Our target was a DUF3168 domain-containing protein from Alteromonas, or possibly one domain of it: MHKAREIINRFHEQLLFLKEGYVADVVKTDIDTEQEFPLVSVLMGPDTREELTKEMYQHQLTLYTDISVRVGKDSLYEAMLDIREQIELRVLQMQKLDLDFVFRITFQNMGEPEYNGEGVDYTCKTRLEFMVEYFSQHDNPSA

Our starting binder was this nanobody: DVQLVESGGGLVQPGGSLRLSCAASESTISLYDIAWYRQGPGEQRELVAVIATFGNAVYADSVKGRFTISRDNAKNMVYLLMSNLRPEDTAVYYCNRFKGTPWGQGTQVTVSS

Predicted starting complex, target first:
Amino acid sequence: MHKAREIINRFHEQLLFLKEGYVADVVKTDIDTEQEFPLVSVLMGPDTREELTKEMYQHQLTLYTDISVRVGKDSLYEAMLDIREQIELRVLQMQKLDLDFVFRITFQNMGEPEYNGEGVDYTCKTRLEFMVEYFSQHDNPSA
Amino acid sequence: DVQLVESGGGLVQPGGSLRLSCAASESTISLYDIAWYRQGPGEQRELVAVIATFGNAVYADSVKGRFTISRDNAKNMVYLLMSNLRPEDTAVYYCNRFKGTPWGQGTQVTVSS
Repeated sequence: MHKAREIINRFHEQLLFLKEGYVADVVKTDIDTEQEFPLVSVLMGPDTREELTKEMYQHQLTLYTDISVRVGKDSLYEAMLDIREQIELRVLQMQKLDLDFVFRITFQNMGEPEYNGEGVDYTCKTRLEFMVEYFSQHDNPSA
Repeated sequence: DVQLVESGGGLVQPGGSLRLSCAASESTISLYDIAWYRQGPGEQRELVAVIATFGNAVYADSVKGRFTISRDNAKNMVYLLMSNLRPEDTAVYYCNRFKGTPWGQGTQVTVSS
């Protein structure tokens, strides 16, 4: 299994607890129009690498965590912030995803909310960015 | 910059164990990711293990399961416990800030019958 694939699968797995009171689902795909909200999407971003020594590489993998909520007048920021807080707390507790090739996970950034209005109901998507530092050998992501 | 001094090298038999130490004299080691590297005769220096500021560690495949890197921030120390040593582990071992310079003198480990 490609190490980056193993990382995103484990990261997604660690966020499944959100389905127990915070979100309708946690998915690894882009949102479609038939999904229930709140929704968390885990997506893979750039994976850059650098050779450290003979046959060993350091990677910096970006993971996106998109929080999507259905907006009412009174609930936008509370729901978004509650879900964000739970994600950040879990990531803090799970610094290595229980993977022996993962070195560190850090929160990088929260993007500006994107609004998509439909009559009186809007959806709002906010992107959290995390960086996963991990190692590989022999330019072989599975090794 | 942090100044680090390696110690604990020596001559051991195959299958033996040795603990290397990495001491900081004028800086707080807890602020840095610390790595052990080694360089055998005529070879390039290679990463052996690296430990993050929060105690997570990653190892080269050649030593995984046999070597353990650890840190004791209260004592301002990082250690490399080497077990089940093999002749191919013979090298000068260096500790340094991860991706840091300059290098110390290192400590020689020789694994021989």

The site combined strand residues of the target, including E50, L52, M56, Q58, F103, R104, F135 and Q137, with loop residues such as K96, D100, F101 and V102. The nanobody, numbered sequentially here, initially laid CDR2 over the phenylalanines, reached R104 with CDR1, and set CDR3 near E50, L52 and Q58.

Every structure and outcome you'll hear about came from prediction rather than measurement, so real binding may differ. Each step made one swap in the best design so far, which I'll call the reference.

## Step 1: N56→S

We began with N56→S in CDR2, and its predicted affinity came out behind the reference. The asparagine had packed against the target's K96 and hydrogen-bonded to the backbone of V102 and F103. Serine kept the F103 bond and formed one to K96, but gave up the packing and the V102 bond, perhaps because it was too short. A new salt bridge between the binder's K64 and the target's D100 evidently didn't compensate.

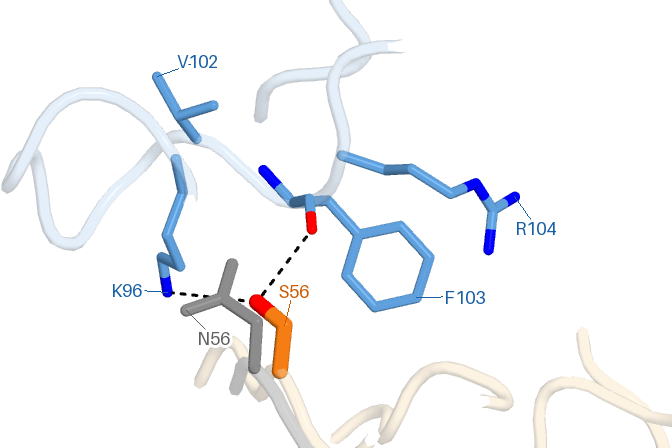
The binder's N56→S, with the old side chain gray, the new one orange, and target residues K96, V102, F103 and R104 blue. Each close-up shows one of several predicted models, with close polar atoms joined by dashes; a bond that most other predictions lack is treated as absent in the text.

## Step 2: F98→L

In our computational screen, F98→L in CDR3 was predicted to strengthen binding. The phenylalanine had rested against the target's L52, Q58 and F135, while leucine only grazed them. Elsewhere, the K64 bridge to D100 appeared again and the binder's K99 packed against E50, although N56 slipped off K96. A smaller hydrophobic side chain may have let its neighbors settle better. This design became the reference.

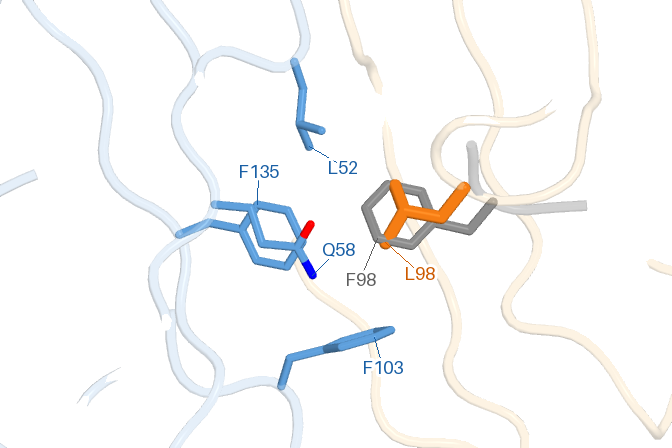
F98→L beside target residues L52, Q58, F103 and F135.

## Step 3: V50→F

With V50→F in CDR2, modelled affinity probably sank far below the reference. Valine had sat against the target's F103 and F135. The variant could not be placed reliably, so we had no new contacts to read. My inference is that the space suited a compact side chain and had no room for another ring.

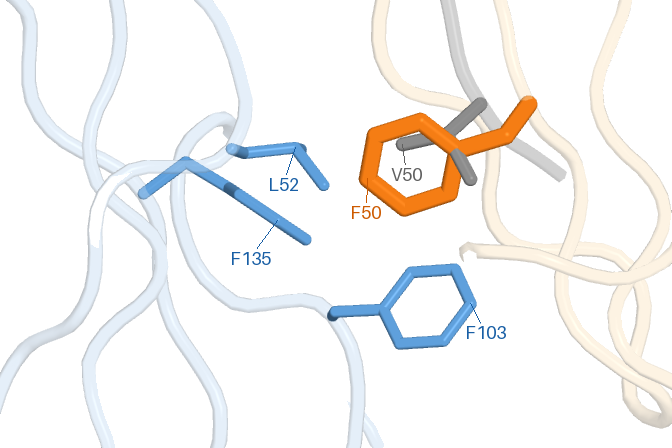
V50→F with target residues L52, F103 and F135.

## Step 4: V58→Y

V58→Y, also in CDR2, was a predicted loss for binding. Valine had nestled among the target's F101, F103 and F135, and tyrosine missed F103. The binder's A57 gained a backbone hydrogen bond to K96, while its L47 lost one to T53. The bulky ring may have shifted how the nanobody sat.

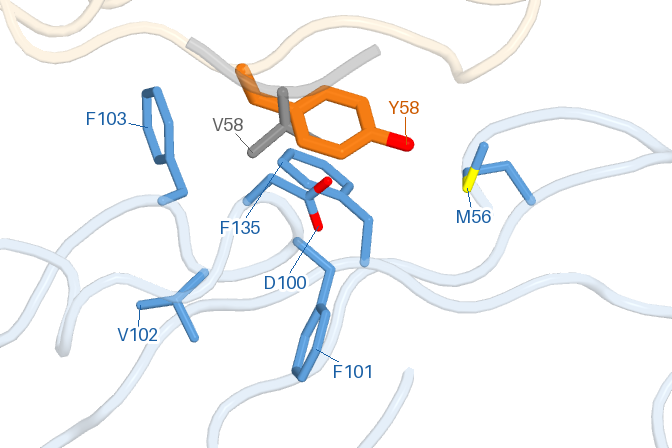
V58→Y among target residues including F101, F103 and F135.

## Step 5: D33→Y

The computed affinity of D33→Y, in CDR1, came out far behind the reference. Aspartate had both packed against the target's F103 and formed a salt bridge with R104. With tyrosine, the model found no convincing arrangement of the complex. The swap removed a charge and added bulk, and either could have been responsible.

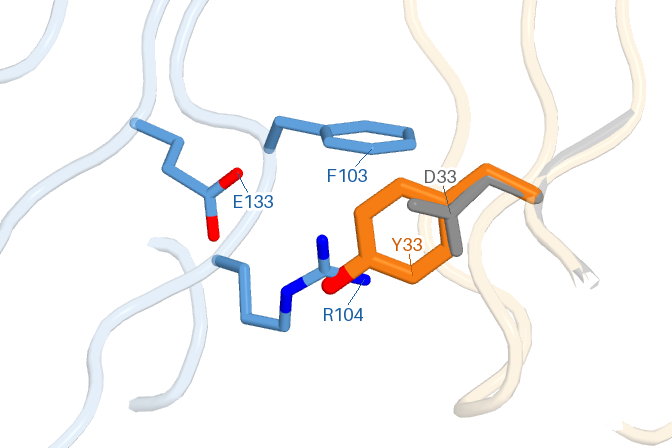
D33→Y, laid onto the earlier design's pose, near target residues F103, R104 and E133.

## Step 6: L98→E

Back in CDR3, L98→E was predicted to weaken binding greatly. Glutamate traded leucine's light touch on the target's L52, Q58 and F135 for a hydrogen bond to Q58. Meanwhile the binder's K99 lost its own bond to Q58, L47 and D61 lost backbone bonds to T53 and Q137, and E46 came close to the target's like-charged E55. A carboxylate was probably a poor fit for this largely greasy spot.

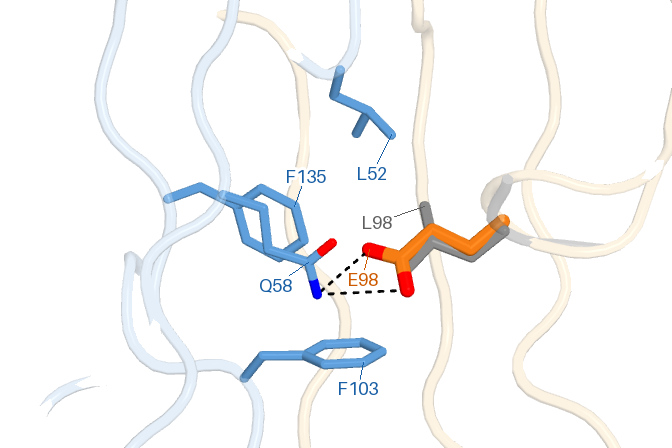
L98→E beside target residues L52, Q58, F103 and F135.

## Step 7: K99→Q

Next door, K99→Q probably left modelled affinity level with the reference. Glutamine retained lysine's packing on the target's L52 and its hydrogen bond to Q58, but lost both the packing and the salt bridge with E50. The binder's L47 and L98 picked up packing on L52 and F135, respectively. Either those contacts made up the difference or the bridge was worth little. We kept lysine.

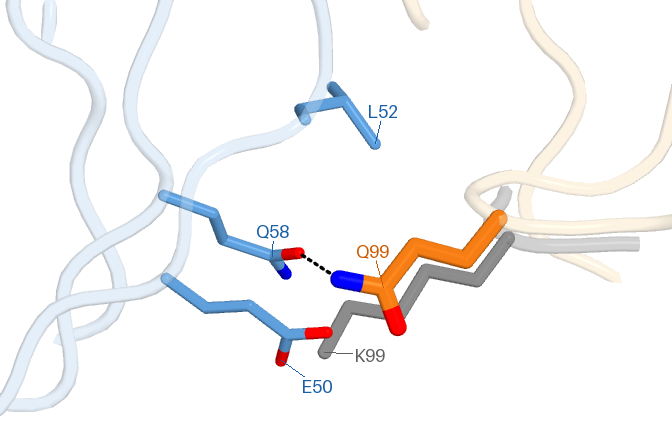
K99→Q with target residues E50, L52 and Q58.

## Step 8: V58→L

V58→L was, by our calculation, a loss for binding. Leucine preserved valine's contacts with the target's F101, F103 and F135 and even added V102, so the contacts alone didn't explain the result. Possibly valine's shorter, branched shape fitted more comfortably.

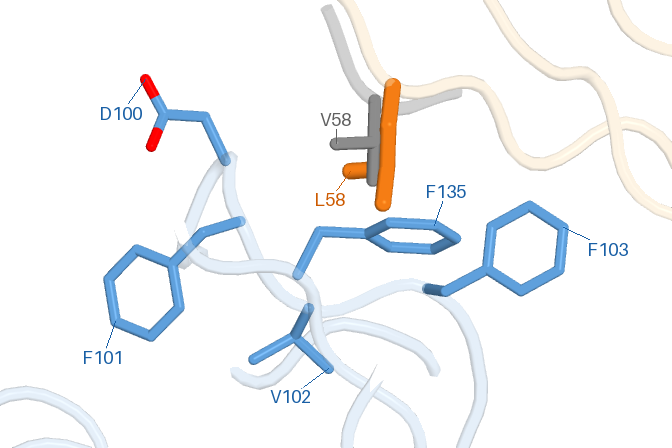
V58→L among target residues including F101, V102, F103 and F135.

## Step 9: A57→Y

For A57→Y in CDR2, predicted affinity came out about even with the reference. Alanine had just brushed the target's D100, and tyrosine only brushed K96 and D100, although the binder's N56 regained its packing on K96. The ring seemed to have little to grip, and alanine stayed.

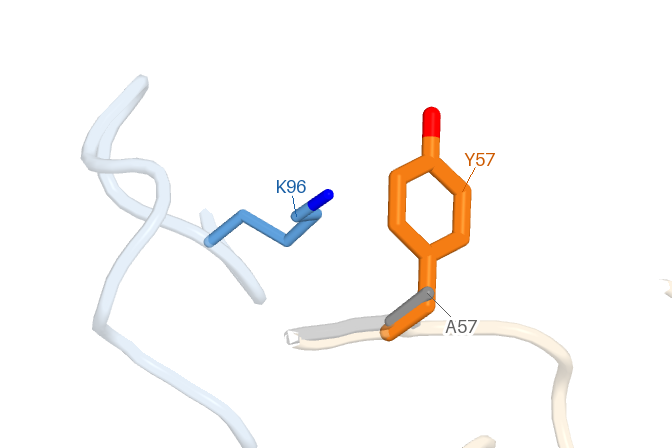
A57→Y near the target's K96.

## Step 10: V58→N

Our screen predicted that V58→N would weaken binding severely. Asparagine still packed against the target's F103 and F135 and hydrogen-bonded to the backbone of D100 and V102, but it lost F101. The binder's A57 gained a backbone bond to K96, whereas L47 came off M56, N56 lost its bond to F103, and D61 lost its backbone bond to Q137. New hydrogen bonds apparently could not pay for putting a polar group in an aromatic patch.

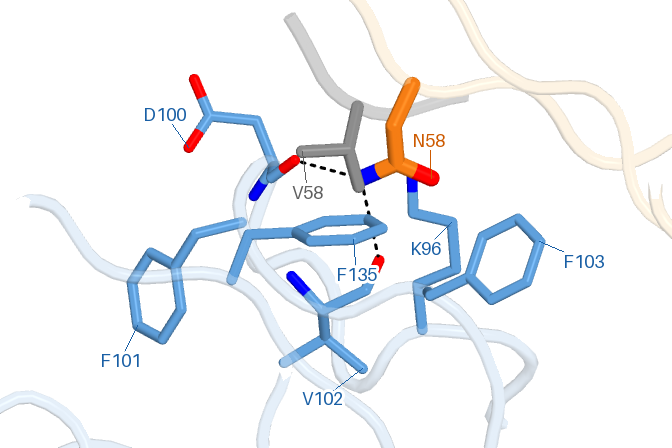
V58→N with target residues including D100, F101, V102, F103 and F135.

## Step 11: I51→T

With I51→T in CDR2, computed affinity probably stayed level with the reference. Both side chains made only glancing contact with the target's F103. The binder's N56 still bonded to the F103 backbone, now through its own backbone. Position 51 seemed too peripheral for polarity to matter much, and we retained isoleucine.

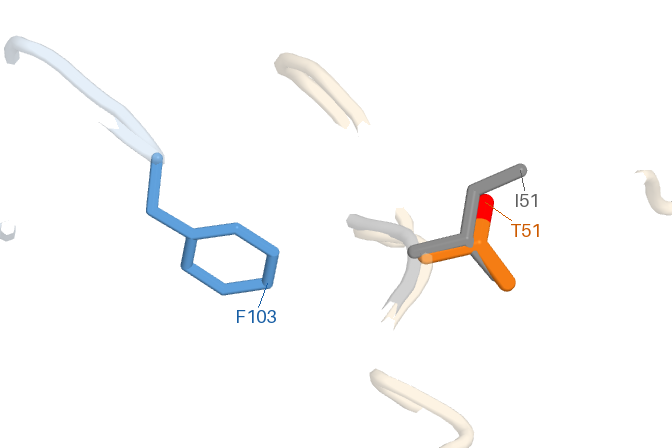
I51→T near the target's F103.

## Step 12: A52→K

One residue along, A52→K was a large predicted loss for binding. Alanine had lain directly against the target's F103, and the lysine variant gave no trustworthy pose. A long, charged side chain probably could not fit where a methyl group had, and the target's positive R104 nearby may have made matters worse.

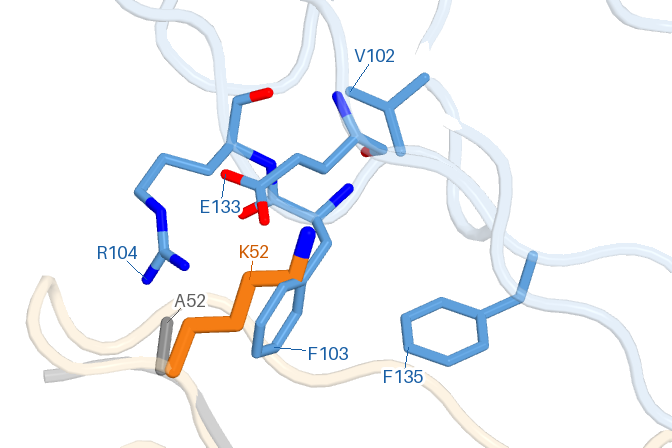
A52→K, laid onto the earlier design's pose, near target residues including F103, R104 and F135.

## Step 13: I51→L

The modelled affinity of I51→L came out roughly even with the reference. Like isoleucine and threonine, leucine hardly met the target's F103, which again suggested that this side chain contributed little to the interface. The reference stood.

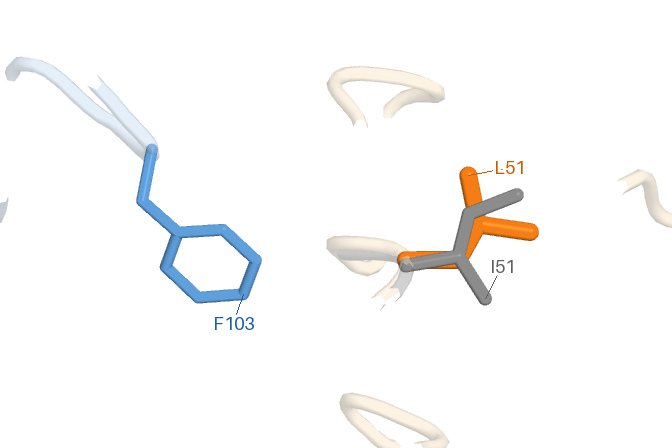
I51→L near the target's F103.

## Step 14: F54→N

In the screen, F54→N in CDR2 was predicted to strengthen binding. Neither residue held a steady contact with the target, but the binder's N56 regained its packing on K96, and A57 formed a backbone hydrogen bond to it. Asparagine is common in turns and may have helped the loop settle. That explanation is tentative, since each contact had appeared earlier without a benefit. We carried N54 forward alongside L98 as the new reference.

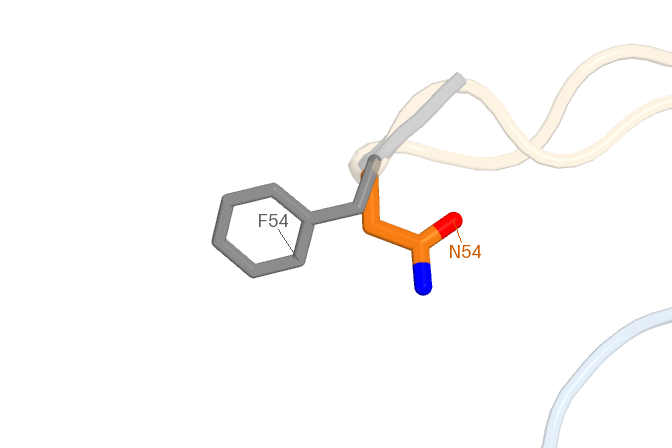
F54→N, with no target residue close enough to be drawn.

## Step 15: V58→E

With V58→E, predicted affinity probably fell far below the reference. Of valine's partners on the target, glutamate kept F135 and lost F101 and F103. The binder's Y59 and D61 gained hydrogen bonds to Q137, but A57 lost its bond to K96, and D33 came close to the target's like-charged E133. Burying a charge among aromatic rings was probably too costly.

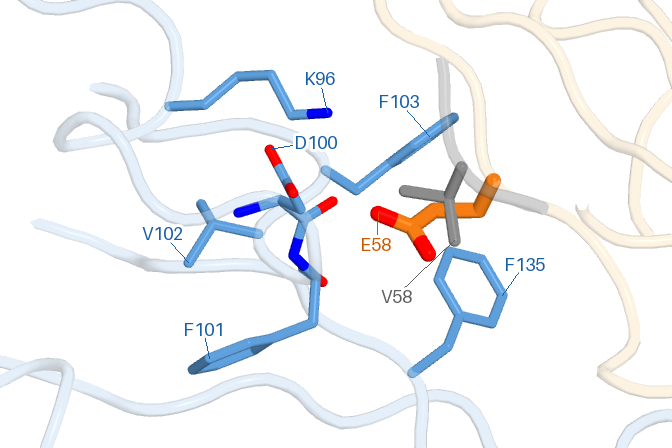
V58→E with target residues including K96, F101, F103 and F135.

## What the target wanted

The best design overall carried F54→N and F98→L. It had a confidently modelled interface and was predicted to bind far better than the start.

Here is its sequence: DVQLVESGGGLVQPGGSLRLSCAASESTISLYDIAWYRQGPGEQRELVAVIATNGNAVYADSVKGRFTISRDNAKNMVYLLMSNLRPEDTAVYYCNRLKGTPWGQGTQVTVSS

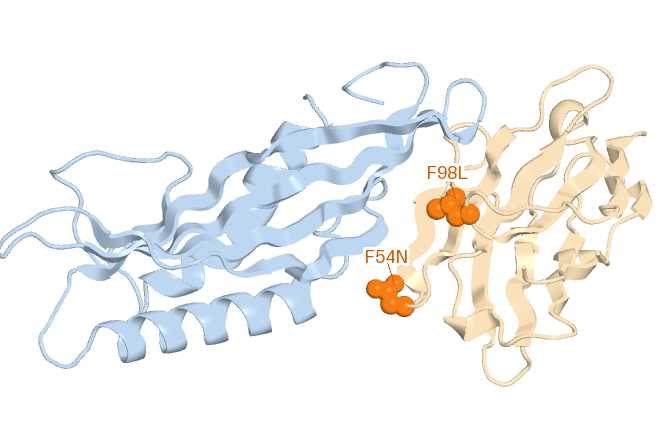
The final complex, with the target pale blue, the binder pale orange, and the side chains that differ from the start as orange spheres.

The predictions favored compact hydrophobic side chains against the target's aromatic patch: the binder's V50 on F103 and F135, A52 on F103, and V58 on F101, F103 and F135. At 58, valine beat larger hydrophobic or aromatic residues, and the amide and acid fared worse still. At 98, by the target's L52, leucine was preferred to phenylalanine and strongly to glutamate.

Around that core, the model favored the binder's D33 paired with R104, N56 reaching K96 and the F103 backbone, and asparagine over phenylalanine at 54, away from the target. Framework residues completed the interface, with Y37 on T53, L47 on T53 and M56, D61 on Q137 and K64 on D100, though none was swapped. Positions 51, 57 and 99 tolerated what we tried.

So the predictions argued against adding bulk at 33, 50, 52 or 58, and against placing charge on the hydrophobic core. They also warned against judging a swap by its new contacts alone, since a snug fit seemed to matter more.